# Nanobody side chains against a Streptomyces dehydratase

The target is a putative pterin-4-alpha-carbinolamine dehydratase from Streptomyces solincola.

Target sequence: MGTLAADEVRHRLETMPGWVSDGAGLSKVFRSESFDMSIDFVVAVAELCVEANHHPDLHVRDKRLVTVVFRTRRYGSVTAVDFDLARRVDALFHRMNAI

Starting nanobody, numbered sequentially along the chain: QVQLVETGGGLVQAGGSLRLSCAASGNVFSIDVGGWYRQAPGKQRELVAAIVGPTFKAYADSVQGRFTISRDNAKNAVYLQMNSLTPEDTAVYFCNADVYDRDEDNTIGEYWGQGTQVTVSS

Computed backbone of the complex, before any changes:
């Protein structure tokens, strides 16, 4: 499945708090409780992305802030794969904080 | 449709060990988050252990040091190794997981198993 139309991107984002699109990618900032948790989170996200062969930009700053950026450079627009990964990332983070 | 199946329960003497296994039935792409809960008669269901990604694990205080959660991504399975069992560990143990199904278009799903009985005799 290739790129998504702007209307579809907007619609999907309505159910995904904190994710923003610049048209070419999706990004979200996650605030964790500690540096150690940030690293555990980054490693978990990396595992998903390696399995999907779809590499994100990952930034850890100020110990607790993790920015996750999904982008498909080949197409210049957001894809269904980007959204699938974003939802899985949200689920990982939710479960880490809810335990 | 996805179902989680627990195995490995049964009757064991105090001090003994059991290994619970949880596997997703059907064509499941991955289990992203795994967990074990338990419920003894007359008590509320409680978290025993959880695993999120390769390195994040959490345990209830009552089982810390005795139980170990793990997973095998190749088998889409989650395990609970239970050592030094006591009668207070007697309960029905339920597997809980966030399952990614490649045929699902937009979301990862949360599922529960039907439970497996663990009985620890004194």
């Amino acid at each position: 499945m290739g790129t998504l139309a702007a209307d579809e991107v907007r619609h999907r984002l309505e159910t995904m708090p904190g994710w923003v699109s610049d048209g070419a990618g999706l990004s979200k900032v996650f605030r964790s409780e500690s540096f150690d948790m940030s690293i555990d989170f980054v490693v978990a996200v990396a595992e998903l992305c390696v399995e999907a062969n779809h590499h994100p930009d990952l930034h850890v700053r100020d110990k607790r802030l993790v920015t996750v950026v999904f982008r498909t450079r080949r197409y210049g627009s957001v894809t269904a794969v980007d959204f699938d990964l974003a939802r899985r990332v949200d689920a990982l983070f939710h479960r880490m904080n809810a335990i | 449709q996805v179902q989680l199946v627990e195995t490995g329960g049964g009757l064991v003497q105090a001090g003994g060990s059991l290994r619970l296994s949880c596997a997703a039935s059907g064509n499941v792409f991955s289990i992203d988050v795994g967990g074990w809960y338990r419920q003894a008669p007359g008590k509320q269901r409680e978290l025993v252990a959880a695993i999120v990604g390769p390195t994040f694990k959490a345990y209830a205080d009552s089982v810390q040091g005795r139980f170990t959660i793990s997973r095998d991504n190749a088998k889409n399975a989650v395990y609970l190794q239970m050592n030094s069992l006591t009668p207070e560990d007697t309960a029905v143990y339920f597997c809980n997981a966030d399952v990614y199904d490649r045929d699902e278009d937009n979301t990862i799903g949360e599922y529960w198993g039907q439970g497996t009985q663990v009985t620890v005799s004194s």

All structures and binding outcomes here are computed predictions rather than measurements.

## CDR2 and its neighbours along the target helices

Round 1 is V33I+T55N. Binder V33, in CDR1, rests against target R95, and T55, in CDR2, hydrogen-bonds to target D40. Judged against the starting design, the pair confers diminished predicted binding. The variant has no reliable pose, so contacts cannot tell us which change is responsible. Neither is kept.

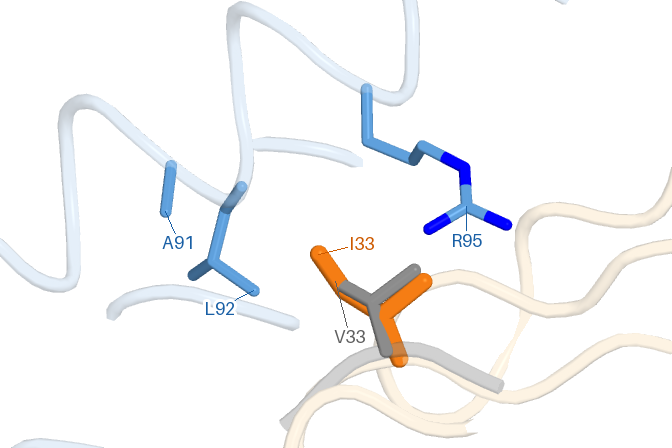
V33I beside target A91, L92 and R95, with the old side chain gray, the new one orange and target residues blue. Each close-up shows one of several predicted models, with close polar atoms joined by dashes; a bond that most other predictions lack is treated as absent in the text.

Round 2 is G53R, at a CDR2 glycine that only grazes target A44 and E47. The prediction is improved binding, and this becomes the working design. R53 forms salt bridges with target E47 and E51 and lies against L48. Arginine plausibly suits this spot because its charged tip reaches the acids while its stem covers the leucine. That apparently outweighs the nearby positive charge of target R88 and the loss of several contacts, including the bond from binder T55 to target D40.

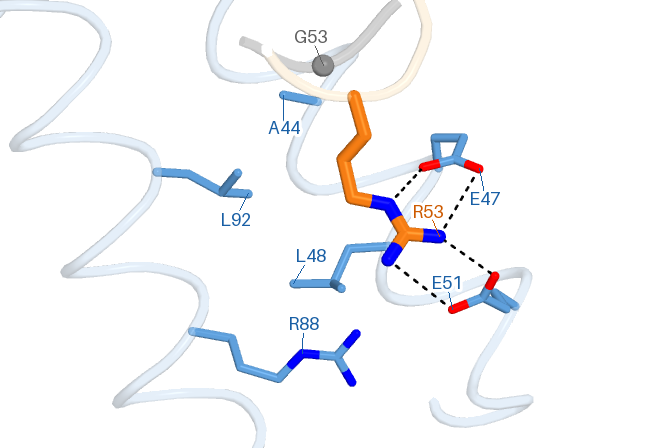
G53R among target A44, E47, L48, E51, R88 and L92.

Round 3, R53H+I108F, replaces that arginine along with a CDR3 isoleucine touching target R87 and R88. Bearing both changes, the binder is predicted to bind far less strongly, and it cannot be placed with confidence. Lost salt bridges are a reasonable suspicion, but this pair alone cannot separate them from the added bulk at 108.

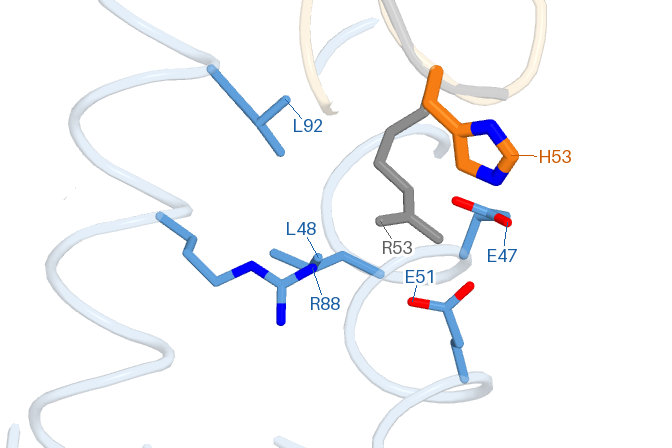
R53H laid onto the earlier pose, near target E47, L48 and E51.

Round 4 is N106F, at a CDR3 residue with no steady target partner. Modelled binding deteriorates after the change. F106 only brushes target D84. An exposed hydrophobic ring may be a liability, but the contacts do not really explain the drop.

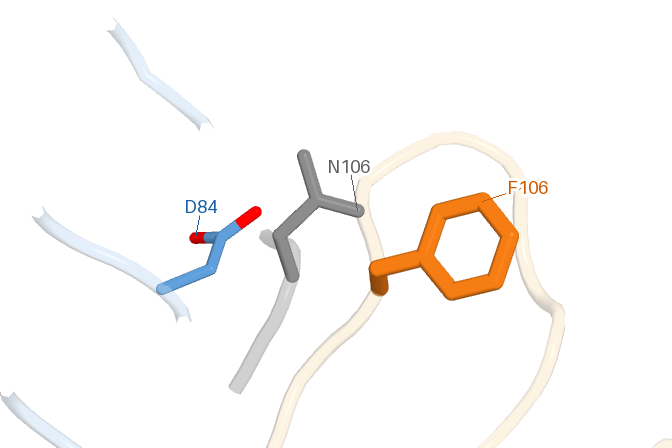
N106F beside target D84.

Round 5 is F56L+N106T. Binder F56 lies against target D40, M96 and I99, while N106 has no regular contact. The variant's predicted grip is looser than before. L56 retains only D40, and T106 picks up nothing. The smaller leucine probably cannot span the hydrophobic surface that the ring covers, although N106T may also contribute.

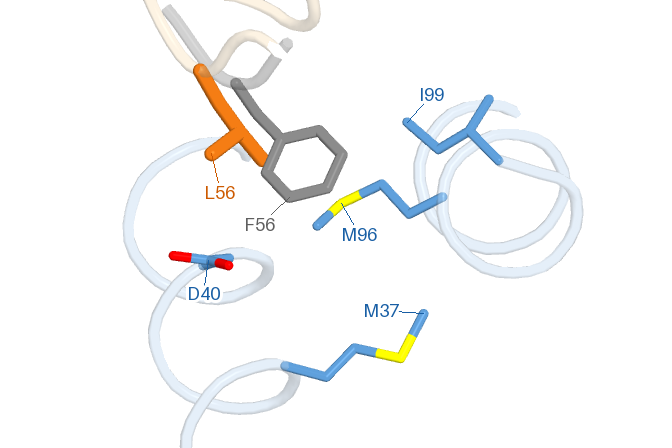
F56L with target M37, D40, M96 and I99.

Round 6 is R53S+Y100D. Binder R53 pairs with target E47 and E51, and Y100, in CDR3, leans on target R88. Judged against the working design, the pair confers greatly diminished predicted binding. No dependable pose emerges. Both replacements are much smaller, so the binder may be losing support in two loops at once.

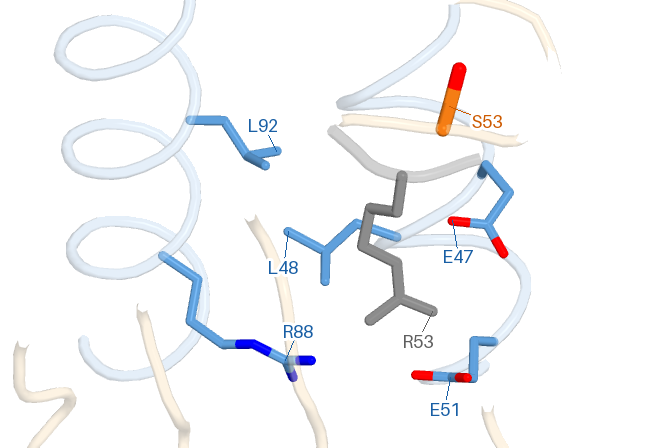
R53S laid onto the earlier pose, near target E47, E51 and R88.

Round 7 is R53H alone, replacing the side chain that spans target E47, L48 and E51. The computed result is severely impaired binding, without a trustworthy pose. This change is therefore enough for a loss like that in round 3, even without I108F. Histidine is shorter and mostly neutral, so it probably cannot engage the glutamates as arginine does.

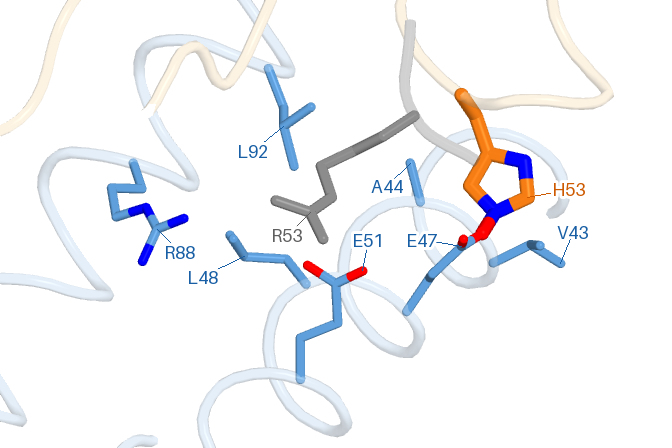
R53H among target E47, L48, E51, R88 and L92.

Round 8 is P54E+A58K, both in CDR2. Binder P54 sits against target V43, A44 and E47, and A58 touches target I99. With these substitutions the binder is expected to bind much more strongly, and both join G53R in the working design.

K58 keeps the I99 contact and adds a hydrogen bond to that residue's backbone, which an alanine side chain cannot do. E54 touches target E47 despite their like charges, and binder R53 gains packing against target E47 and L92. The lysine's bond is the simplest explanation, but removing proline might also let the loop settle, so the credit stays with the pair.

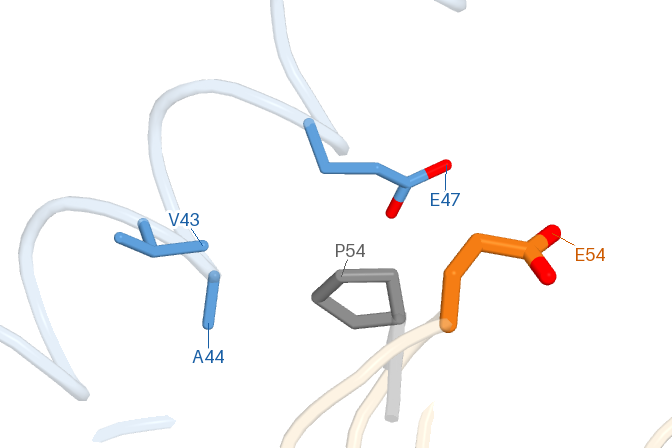
P54E beside target V43, A44 and E47.

Round 9 is V52Y+K58L. Binder V52 nestles against target L92 and M96, and K58 holds target I99. Predicted binding deteriorates sharply, leaving no reliable arrangement to inspect. Tyrosine may be too large for the valine's space, and a leucine side chain cannot donate the lysine's hydrogen bond. Either could matter.

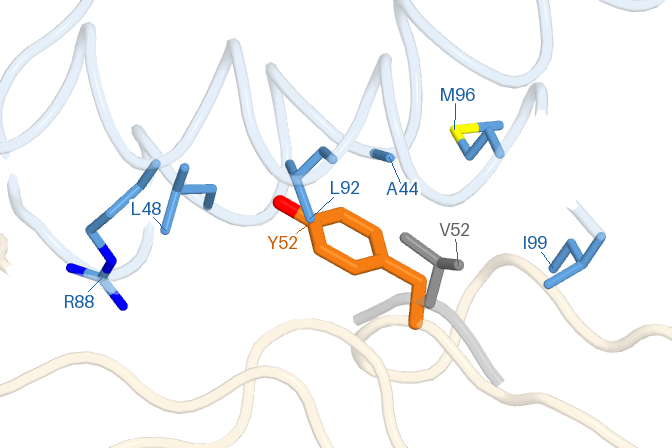
V52Y laid onto the earlier pose, near target L48, L92 and M96.

Round 10 is S30R+T55L. Binder S30, in CDR1, skims target E51 and R88, while T55 is just within reach of target V43. The modelled grip is about as tight as before, and neither change is kept. R30 forms a salt bridge with target E51, and L55 stays marginal. A bridge at the rim may gain little because water already solvates both charges well.

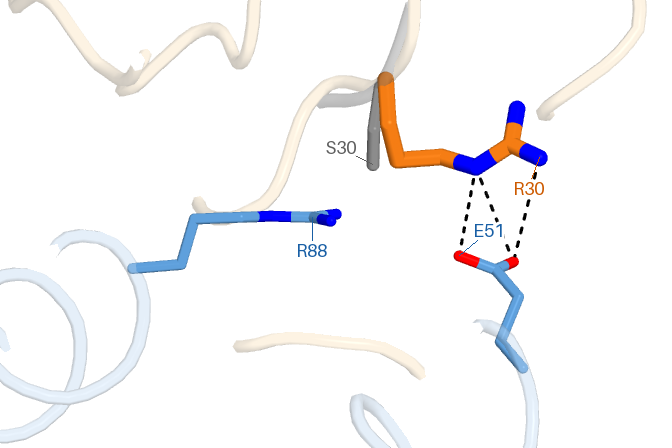
S30R with target E51 and R88.

Round 11, T55N+F56E, changes the same lightly engaged threonine and the ring covering target D40, M96 and I99. Relative to the working design, it confers much weaker predicted binding, with no convincing pose. Glutamate would remove hydrophobic cover and bring negative charge toward target D40. However, T55N also appears in round 1 and may share the blame.

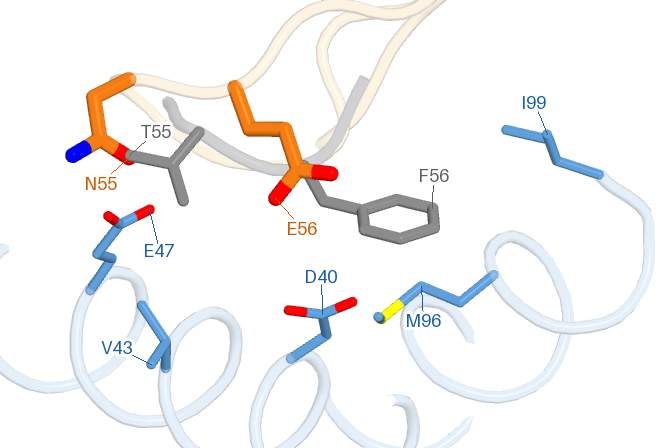
T55N+F56E with target D40, V43, E47, M96 and I99.

Round 12 is R53G+K58A, restoring two starting residues. Binder R53 contacts target E47, L48, E51 and L92, and K58 bonds to target I99. The prediction is heavily impaired binding, and the binder's placement is uncertain. Only P54E now distinguishes the variant from the start, so that glutamate appears unable to sustain the gains by itself.

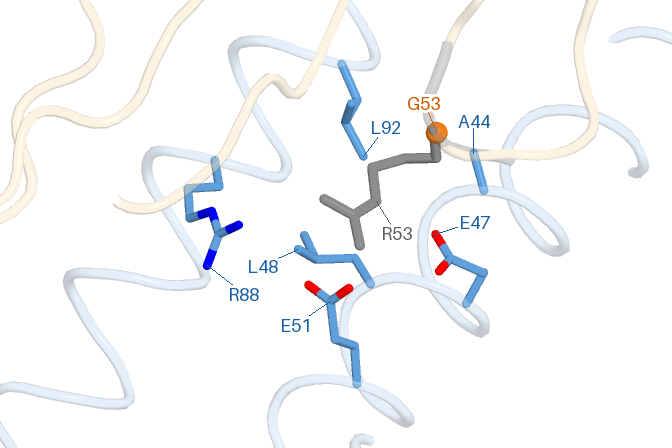
R53G laid onto the earlier pose, near target E47, L48, E51 and L92.

Round 13 is V52D+F56W, at two binder residues that share target M96, with V52 also touching target L92. Carrying this pair, the binder is predicted to bind far less strongly. Without a credible pose, I can only infer the cause: aspartate would bury a charge against hydrophobic side chains, and tryptophan may overfill the neighbouring site.

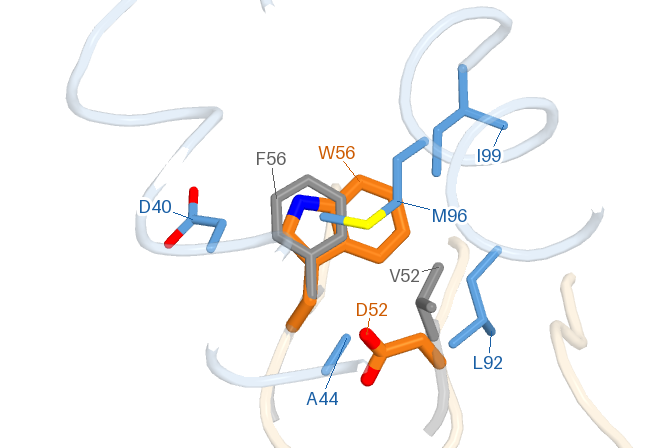
V52D+F56W laid onto the earlier pose, near target D40, L92, M96 and I99.

## CDR1 and CDR3 around target R88

Round 14 is F29G+Y100F. Binder F29 makes glancing contact with target R88, while Y100 lies against target D84 and R88 and hydrogen-bonds to D84. Computed binding improves, and both changes enter the working design.

F100 keeps both packing contacts without the hydroxyl, suggesting that the ring matters more than the hydrogen bond. CDR2 contacts shift too: E54 and T55 gain backbone hydrogen bonds with target E47, E54's charge is no longer close to E47's, and R53 loses its E47 salt bridge while gaining contact with target A44. The binder may be seating itself differently, though neither change can be credited alone.

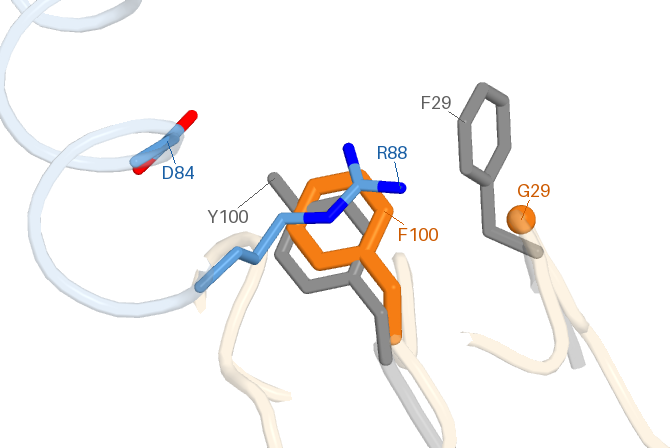
F29G+Y100F with target D84 and R88.

Round 15 is D32S+R53K. Binder D32 forms a salt bridge with target R88, and R53 forms one with target E51 while covering A44, E47, L48 and L92. The predicted grip is far looser than before. K53 preserves those contacts, but S32 merely grazes target L92, and binder I108 also loses touch with R88. That points toward the missing D32 bridge, without proving that lysine is harmless.

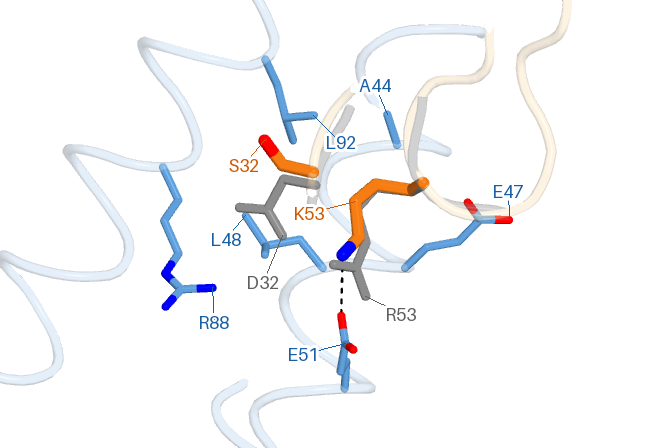
D32S+R53K among target E47, L48, E51, R88 and L92.

Round 16 is D98Y+F100G, both in CDR3. Binder D98 pairs with target R95, and F100 covers target D84 and R88. Judged against the working design, the changes confer greatly reduced predicted binding. Y98 touches target A91 in place of the salt bridge, and G100 makes no lasting contact. Losing the charge pair, the ring at 100 or both could account for it.

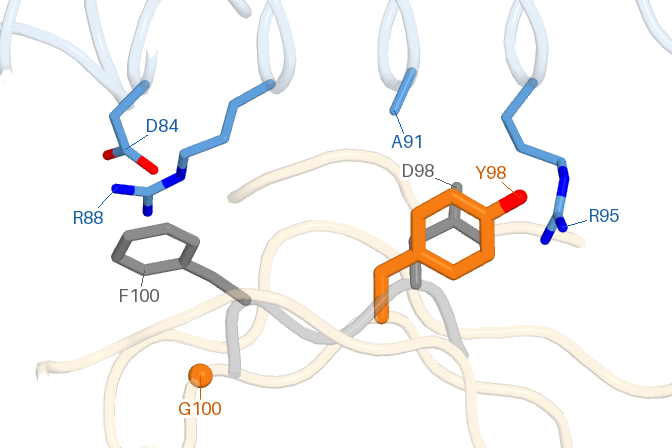
D98Y+F100G with target D84, R88, A91 and R95.

## The base of CDR3 and target R95

Round 17 is N96Y, at a binder asparagine that hydrogen-bonds to target R95. The model returns essentially unaltered binding, so N96 stays. Y96 rests against R95 instead, while binder I108 loses contact with target R88. The new packing seems roughly to offset what is lost.

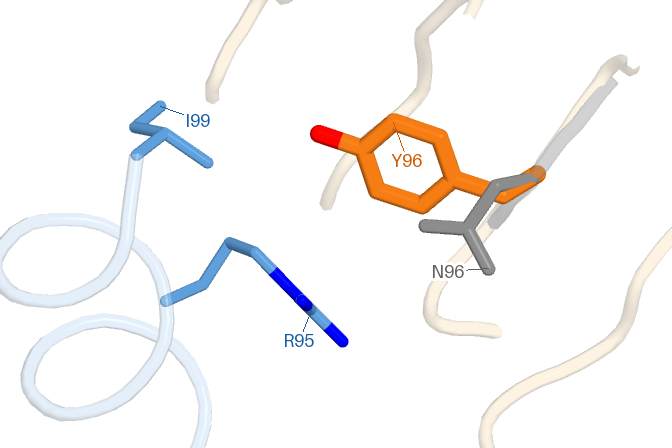
N96Y beside target R95 and I99.

Round 18 is D98Y alone, again replacing the aspartate paired with target R95. Bearing this substitution, the binder is expected to bind with about the same strength, and the change is not kept. Y98 lies against target A91 and R95 and hydrogen-bonds to H94, while binder Y37 gains a bond to R95. These contacts plausibly replace the bridge, making F100G the likelier source of the loss in round 16.

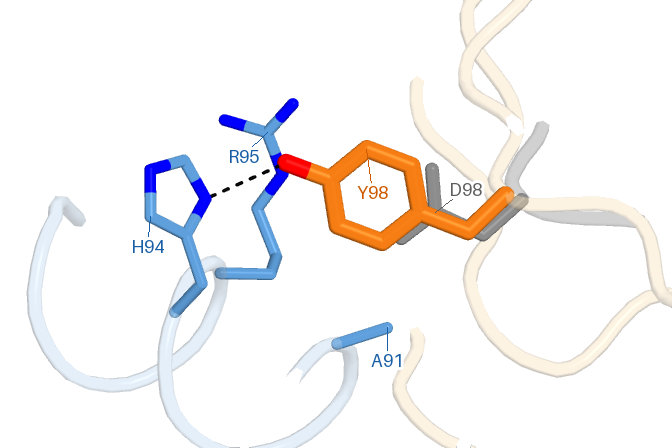
D98Y with target A91, H94 and R95.

Round 19 is D98W, putting a larger ring in place of the same R95 salt bridge. Predicted binding remains comparable, and D98 is retained. W98 covers target A91, H94 and R95. Binder Y37 again bonds to R95, but binder N96 and E110 lose their polar links to it, in what looks like another even trade.

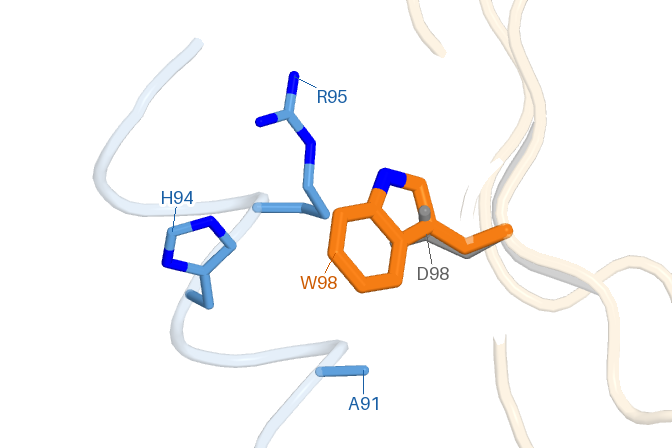
D98W with target A91, H94 and R95.

## The interface as a whole

The best design is the one from round 14, carrying F29G+G53R+P54E+A58K+Y100F. It is predicted to bind far better than the start, with a confidently modelled interface.

Final sequence: QVQLVETGGGLVQAGGSLRLSCAASGNVGSIDVGGWYRQAPGKQRELVAAIVRETFKKYADSVQGRFTISRDNAKNAVYLQMNSLTPEDTAVYFCNADVFDRDEDNTIGEYWGQGTQVTVSS

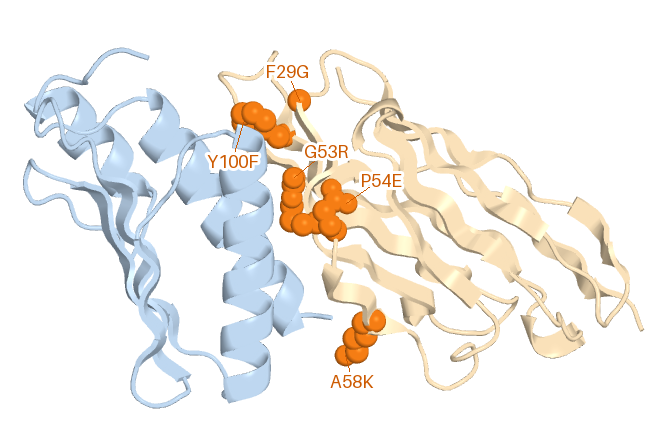
The final complex, with the target pale blue, the binder pale orange and side chains that differ from the start as orange spheres.

In CDR2, the predictions favor arginine at binder position 53, reaching across target L48 and L92 to the acidic E51. This is the best-supported preference, since single changes put it ahead of both glycine and histidine. They also favor E54 together with K58, whose long side chain reaches the backbone of target I99. Paired changes suggest keeping the compact hydrophobic V52 and the phenyl ring of F56 against target M96.

Around target R88, the favored arrangement is an acid at binder position 32 and an aromatic ring at 100, with F100 doing best in company with G29. Target R95 is more accommodating: N96 and D98 give it polar partners, but the aromatics tried singly at those binder positions do about as well.

The predictions argue against shortening R53 or placing phenylalanine at 106. Less certainly, because the changes come in pairs, they discourage acids or larger rings at 52 and 56, leucine at 56, and losing D32, K58 or the ring at 100.